Reshaping a nanobody against a YCII-related protein

The target is a YCII-related domain-containing protein from Actinomycetes. The site combines a largely nonpolar helical surface, a proline-rich loop and neighboring strands that carry both polar and nonpolar side chains. The binder is a 121-residue nanobody that meets it with all three CDR loops and part of its framework.

Target sequence: MAQYMIGMYQPDGVVPPPEFLAPVMARLGELTEELRAAGAFVFGRGLTDASTATVVTAGPGGEVHVTSGPYSEGPEHLGGFDIIEAPDLDTALGWARRLAEITGLPIEVRAFAGSSG

Starting nanobody: QVQLQESGGGLVQPGGSLRLSCAASGGTFSGPLMSWVRQAPGEGREWVSSIDSFGSSTFYADSVKGRFTIARDNVKNTLYLLMDSLKSDDTAVYYCAKLNVGKNLIASAHWGQGTQVTVSS

Predicted complex (target, then binder):
Amino acid sequence: MAQYMIGMYQPDGVVPPPEFLAPVMARLGELTEELRAAGAFVFGRGLTDASTATVVTAGPGGEVHVTSGPYSEGPEHLGGFDIIEAPDLDTALGWARRLAEITGLPIEVRAFAGSSG
Amino acid sequence: QVQLQESGGGLVQPGGSLRLSCAASGGTFSGPLMSWVRQAPGEGREWVSSIDSFGSSTFYADSVKGRFTIARDNVKNTLYLLMDSLKSDDTAVYYCAKLNVGKNLIASAHWGQGTQVTVSS
Repeated sequence: MAQYMIGMYQPDGVVPPPEFLAPVMARLGELTEELRAAGAFVFGRGLTDASTATVVTAGPGGEVHVTSGPYSEGPEHLGGFDIIEAPDLDTALGWARRLAEITGLPIEVRAFAGSSG
Repeated sequence: QVQLQESGGGLVQPGGSLRLSCAASGGTFSGPLMSWVRQAPGEGREWVSSIDSFGSSTFYADSVKGRFTIARDNVKNTLYLLMDSLKSDDTAVYYCAKLNVGKNLIASAHWGQGTQVTVSS
């Protein structure tokens, strides 16, 4: 068993009334319950909009710099993630495909460093 | 790559009916939600209706509930809005949108070109 991060990336977008999103939220909830039933769910959450991010860096001489906005400059940013346990990458990719179908968004699958199954 | 094109708009009298269509080309309806959104002149966008990718779960704004029906034909790759009992307040440009929705309730939308609906008294 190894742990994988299942990252969900999205461009800047719109915020429809929550009721209009209910069908997708229901399917995300169903997938989470399937993950739990399989013993595969560790943790998962959506993140606030990327514009709310703060980046902290160290400067020369040890000072600290705090800047607003996401670190990466690309058009798409991490919008949410799940951490799962799976016996191998192929199993993790199976779960990730389900998430991609539900969200329509690009899904990145990466193993945690030092994890082994 | 998917392009969305609405059709079926036009001029109708109050109480009339129209069926709007939204056809996808260059791809399929791969998004998890499809929506209709309307915009009257000088107004902001109003979310009208949504339907999931399987056509089994739908939602409607209170302003259209009971009068409008959203439907999806995955074989024809087409989204519909059946509008009955039309009122002058329904006059707007109607857009279909493909929505990709994250766990944070933020959606990325691909918009169609719009079709004009005019309800004149």

All structures and binding effects here are computed estimates, and none has been checked by experiment. Numbering runs sequentially along each chain, not by an antibody scheme, and residues belong to the nanobody unless marked as the target's. Each variant is built from and compared with the best design so far, the incumbent.

1. What does G102Y+L105W do to CDR3? Gly102 only grazes target Met8, Gln10 and Leu105, while the nanobody's own Leu105 rests on target Leu21 and Met25. Computed binding goes down sharply, and the starting design stays. No reliable pose emerges, perhaps because the loop lacks room for two new aromatic rings.

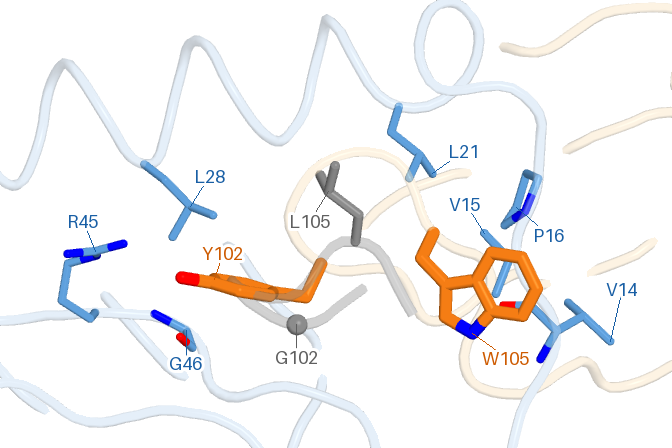
G102Y+L105W laid onto the incumbent's pose, with old side chains gray, new ones orange and target residues, including Leu21, Leu28 and Arg45, blue. Here and below, any dashes link polar atoms that lie close in one sampled model; some don't hold up in repeat predictions, and the text doesn't count them.

2. How does K103Y+L105G fare? In CDR3, Lys103 lies against target Met8 and Leu28 and forms a salt bridge with target Asp82, while Leu105 covers target Leu21 and Met25. The result is a large predicted loss, with no dependable placement. Tyrosine has no positive charge and glycine no side chain to pack, so either could be responsible.

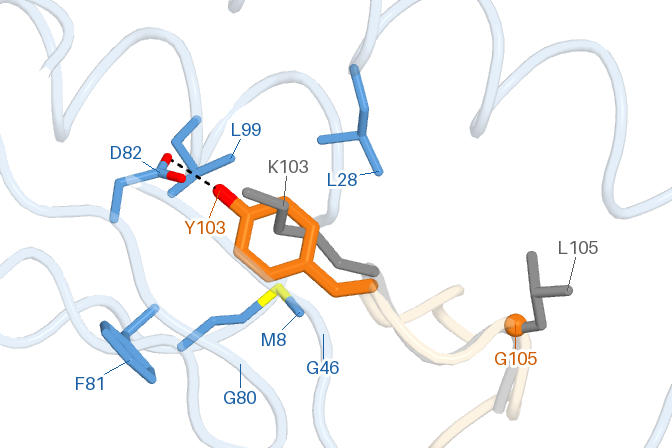
K103Y+L105G near target Met8, Leu28 and Asp82.

3. What about S57F+L105V? Ser57 in CDR2 touches target Pro23, and Leu105 meets target Leu21 and Met25. This variant is predicted to bind far worse, and its pose is uncertain. Valine may be too short to reach leucine's partners, though the bulky ring at 57 could also interfere.

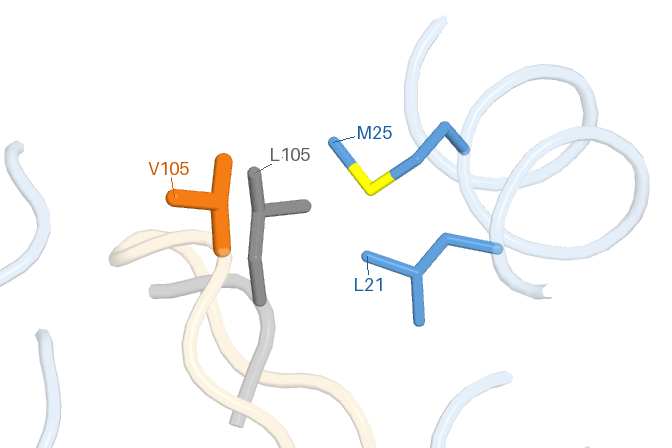
L105V beside target Leu21 and Met25.

4. What follows from S57L+K103V? The edits replace the serine on target Pro23 and the lysine paired with target Asp82. Predicted affinity decreases steeply, leaving no trustworthy contacts to inspect. Valine has neither lysine's reach nor its charge, a plausible cause that this pair does not isolate.

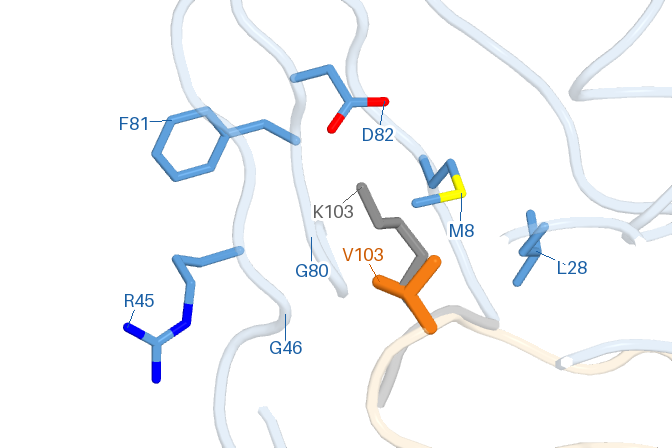
K103V among target Met8, Leu28 and Asp82.

5. How does the site respond to the two acids of F54D+I106E? Phe54 in CDR2 leans on target Arg27. Ile106 in CDR3 contacts target Gly13 and Asp49, and its backbone hydrogen-bonds to target Gln10. The pair is predicted to destabilize the complex severely. The geometry is unresolved, but Glu106 might repel target Asp49, and Asp54 offers little packing surface.

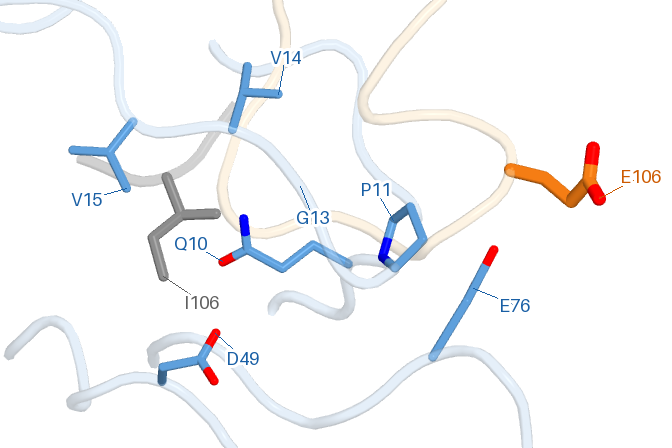
I106E laid onto the incumbent's pose, near target Gln10, Gly13 and Asp49.

6. What happens when two small residues grow, in S50L+A107F? Ser50 in CDR2 touches target Phe20 and hydrogen-bonds to its backbone. Ala107 in CDR3 sits on target Pro16 and pairs backbone to backbone with target Val14. Computed binding goes far down, with no convincing pose. Both spots may be cramped, and leucine cannot make serine's side-chain hydrogen bond.

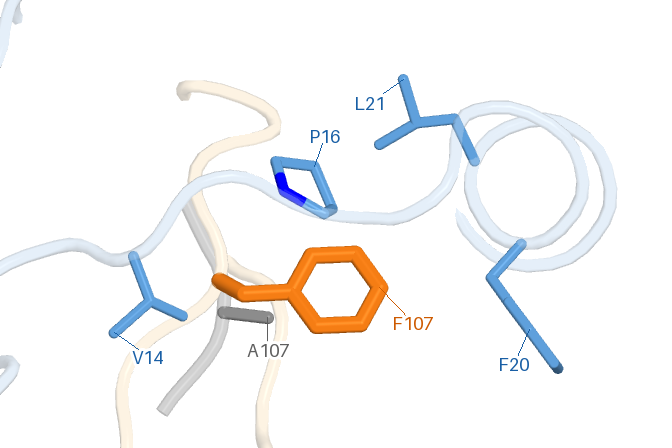
A107F beside target Val14, Pro16 and Phe20.

7. Where does K103R+L105G lead? Lys103, the partner of target Asp82, becomes another basic residue, while the side chain on target Leu21 and Met25 disappears. The predicted loss is large, and the nanobody cannot be placed reliably. A positive charge at 103 is apparently not enough: glycine may cost too much packing, or arginine may fit poorly.

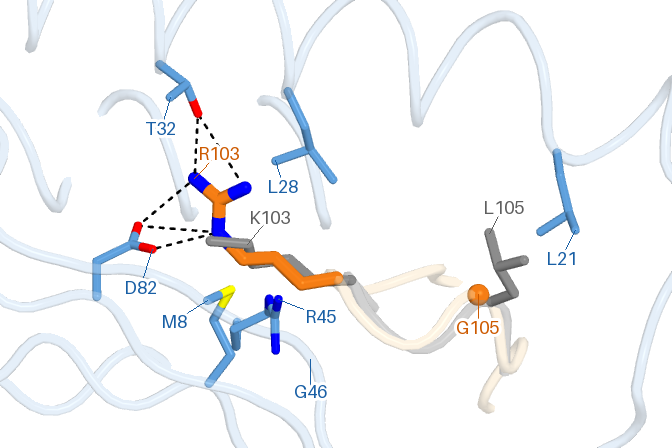
K103R+L105G near target Met8, Leu21 and Asp82.

8. What is the effect of L33V+F59R? Leu33 in CDR1 nestles against target Leu21, Pro23 and Val24, and Phe59 in CDR2 against target Glu19 and Phe20. The variant is predicted to bind much worse. With the pose in doubt, nothing shows Arg59 pairing with target Glu19. Both edits may thin the nonpolar contact along this helix.

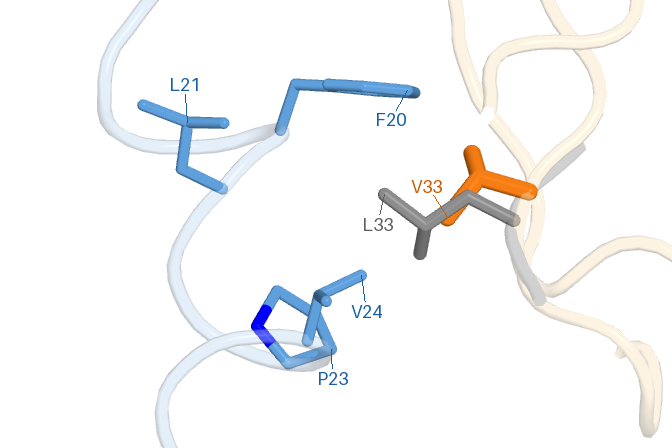
L33V facing target Leu21, Pro23 and Val24.

9. How does F54E+V101F compare? Phe54 contacts target Arg27, while Val101 in CDR3 fits against target Leu21 and Val24 and shares a backbone hydrogen bond with target Thr103. Predicted affinity decreases greatly, so the starting design remains the incumbent. No clear arrangement is found. A ring at 101 may crowd the loop, although the acid at 54 could contribute.

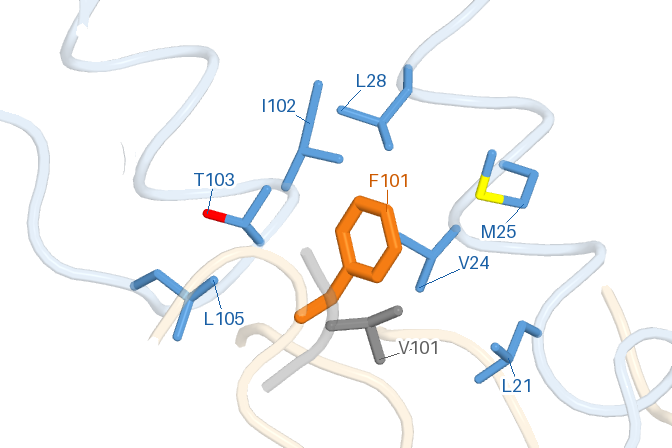
V101F laid onto the incumbent's pose, near target Leu21, Val24 and Thr103.

10. What comes of F59V+A109V? Phe59 lies on target Glu19 and Phe20, whereas Ala109 in CDR3 has no steady target contact. Computed binding goes up sharply, and this variant becomes the incumbent. Val59 sits against target Phe20 and Pro23, and Val109 just brushes target Val14. A compact residue at 59 may let the helix settle better, or Val109 may steady CDR3; their shares cannot be separated.

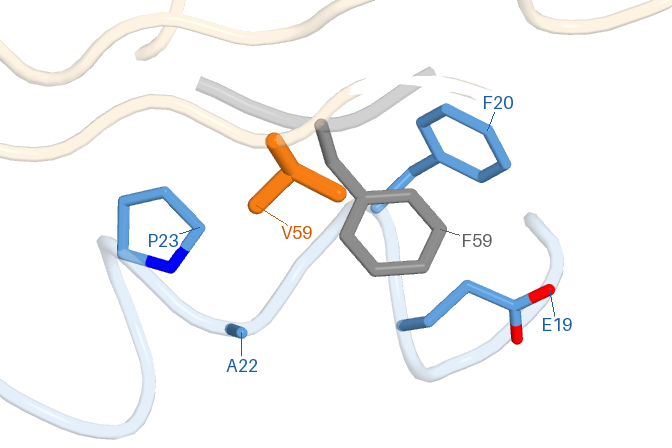
F59V beside target Glu19, Phe20 and Pro23.

11. What does N104V+S108Q change in CDR3? Asn104 hydrogen-bonds to target Gln10 and the backbones of target Leu47 and Gly79, and lies against target Gly46 and Gly79. Ser108 touches target Pro11. The pair is predicted to destabilize the complex greatly and is dropped. There is no credible pose, but valine's side chain cannot make asparagine's hydrogen bonds, so it is the likelier cause.

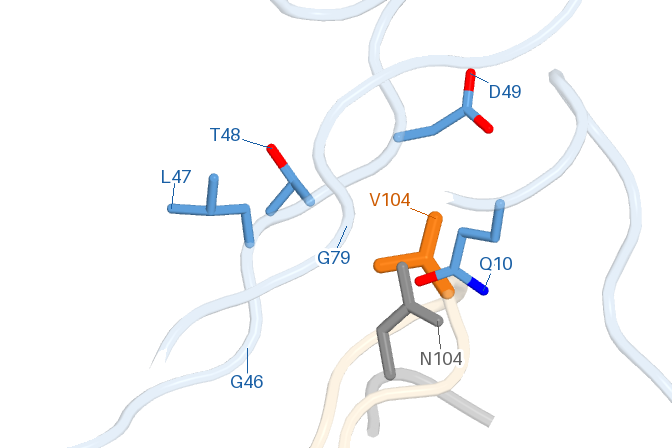
N104V among target Gln10, Leu47 and Gly79.

12. How does S57L+N100S turn out? Ser57 touches target Pro23. Asn100 in CDR3 contacts target Gly104 and Leu105, hydrogen-bonding to that glycine's backbone. This is a predicted gain, and both edits carry forward. Ser100 keeps those contacts, while Leu57 spans target Pro23 and Arg27. Nearby, Ser56 gains a hydrogen bond to target Arg27, and Val59 reaches target Glu19. Fuller CDR2 packing may explain the gain, which also points to K103V as the trouble in variant 4.

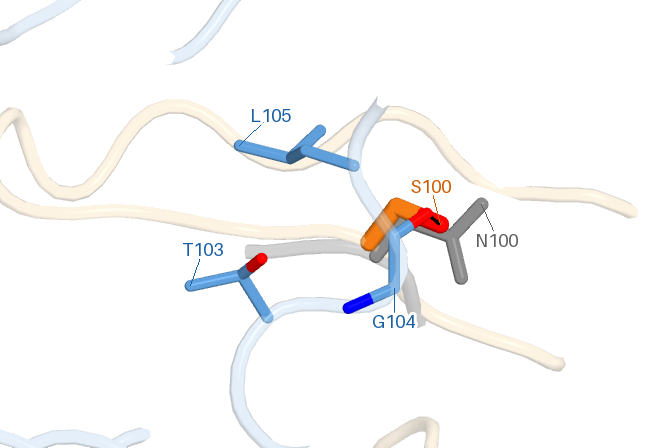
N100S next to target Thr103, Gly104 and Leu105.

13. What about F54Q+S100L? Phe54 rests on target Arg27, and Ser100 hydrogen-bonds to the backbone of target Gly104. Computed binding is essentially unchanged, so the incumbent stays. Gln54 trades packing for a hydrogen bond to the same arginine, while Leu100 loses its hydrogen bond but still touches target Gly104 and Leu105. Both positions may be tolerant, or the effects may cancel.

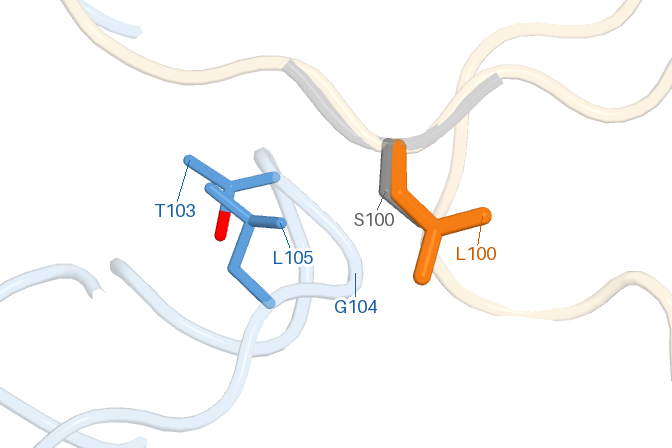
S100L next to target Thr103, Gly104 and Leu105.

14. What does V101I+I106N bring? Val101 contacts target Leu21 and Val24, and Ile106 contacts target Gly13 and Asp49. The variant is predicted to bind far worse and is set aside. Ile101 keeps valine's partners, and both backbone hydrogen bonds survive. Asn106 hydrogen-bonds to target Asp49 but gives up isoleucine's packing. That trade, or crowding at 101, may matter, though the contacts hardly explain so large a drop.

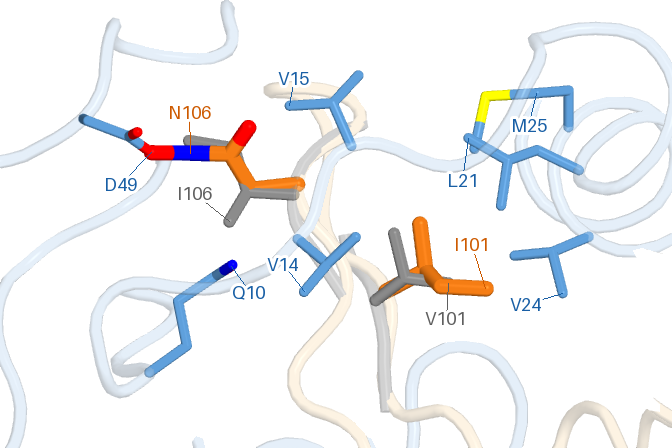
V101I+I106N with target Gln10, Leu21, Val24 and Asp49.

15. What happens with S53Q+L105R? Ser53 in CDR2 only skims target Glu101, and Leu105 lies on target Leu21 and Met25. Predicted affinity increases, making this the new incumbent. Gln53 now reaches target Ile102, and Arg105 keeps both of leucine's partners. Arginine's long, flexible stem may supply packing that glycine and valine cannot, without tryptophan's rigid bulk. The gain itself could come from either edit.

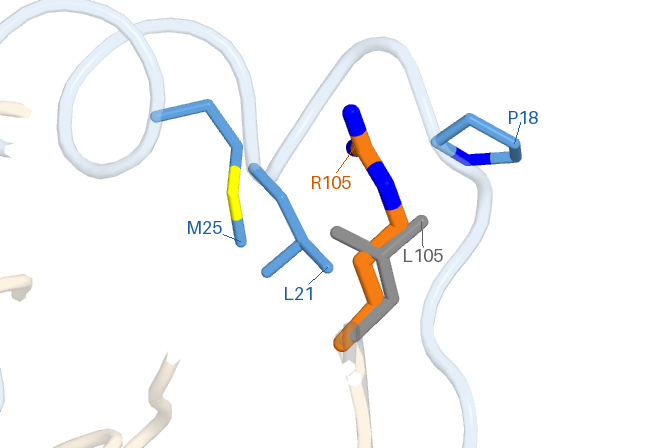
L105R beside target Pro18, Leu21 and Met25.

16. How does P32I+D52I fare? Pro32 in CDR1 sits against target Ile102, Thr103 and Gly104. Asp52 in CDR2 touches target Pro23 and forms a salt bridge with target Arg27. Computed binding goes down, and neither edit is kept. Ile32 makes only glancing contact with target Glu101 and Gly104, while Ile52 retains the packing without the salt bridge. Gln53 also loses target Ile102, and Phe54 and Ser56 lose target Arg27, suggesting that one or both old residues help position their neighbors.

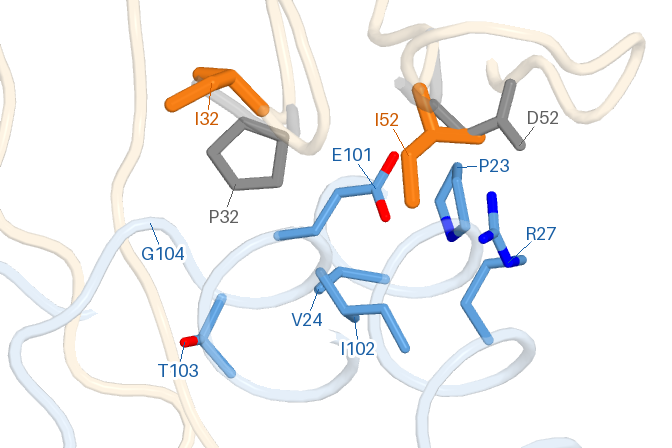
P32I+D52I near target Pro23, Arg27, Ile102 and Gly104.

17. What results from F54Q+V101Y? Phe54 leans on target Arg27, and Val101 on target Leu21 and Val24. The predicted loss is large, and the incumbent stands. Gln54 both touches and hydrogen-bonds to target Arg27. Tyr101 keeps valine's contacts and adds target Met25 and Leu28, but Arg105 loses target Leu21 and Met25. Since F54Q appeared in an earlier neutral pair, the likelier cause is tyrosine displacing its neighbor in the loop.

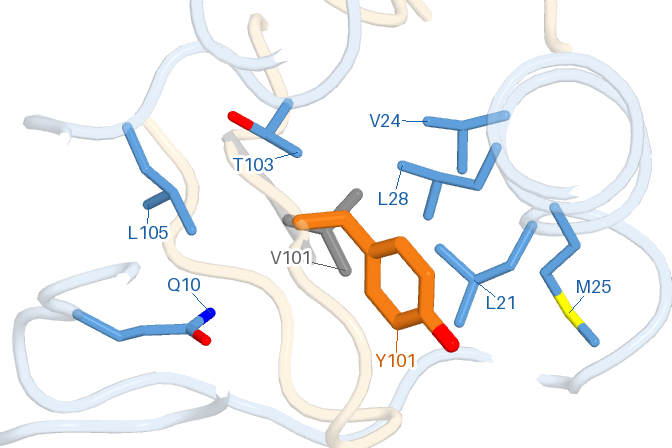
V101Y among target Leu21, Val24, Met25 and Leu28.

The best design overall is variant 15, carrying S53Q+S57L+F59V+N100S+L105R+A109V. It is predicted to bind far better than the start, and its interface is modeled with confidence.

Final nanobody: QVQLQESGGGLVQPGGSLRLSCAASGGTFSGPLMSWVRQAPGEGREWVSSIDQFGSLTVYADSVKGRFTIARDNVKNTLYLLMDSLKSDDTAVYYCAKLSVGKNRIASVHWGQGTQVTVSS

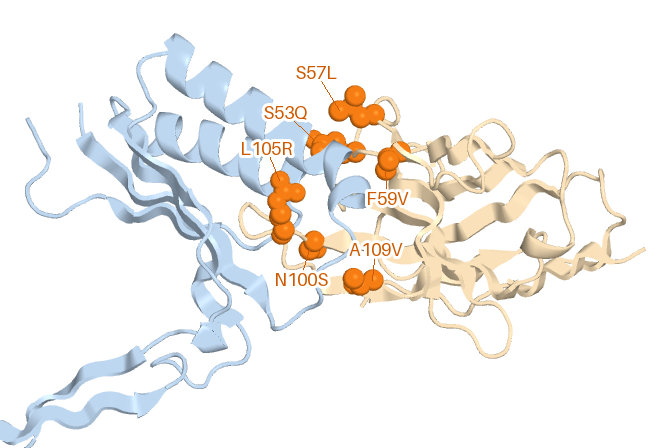
The whole final complex, with the target pale blue, the nanobody pale orange and side chains that differ from the start as orange spheres.

What does this target want from a binder? Because the edits came in pairs, preferences at single positions are inferences. In CDR3, the predictions favor Lys103 for its salt bridge to target Asp82, Asn104 for its hydrogen bonds, a compact Val101, a nonpolar Ile106 and a small Ala107. Position 105 appears to need a nonpolar stretch long enough to reach target Leu21 and Met25, which leucine and arginine both offer.

Along the target helix bearing Phe20, Pro23 and Arg27, the predictions favor aliphatic packing from the nanobody's Leu33, Leu57 and Val59, beside framework Trp47 and a small, hydrogen-bonding Ser50. Asp52 pairs with target Arg27, while Pro32 and Gln53 cover the patch around target Ile102. Positions 54 and 100 seem to allow some variety, though both variants with an acid at 54 show large predicted losses.

The predictions argue against enlarging 101, shortening 105, replacing Lys103 or Asn104, making 106 polar, or putting rings at 102 or 107. An added contact seems worth little if it pushes another residue off the target.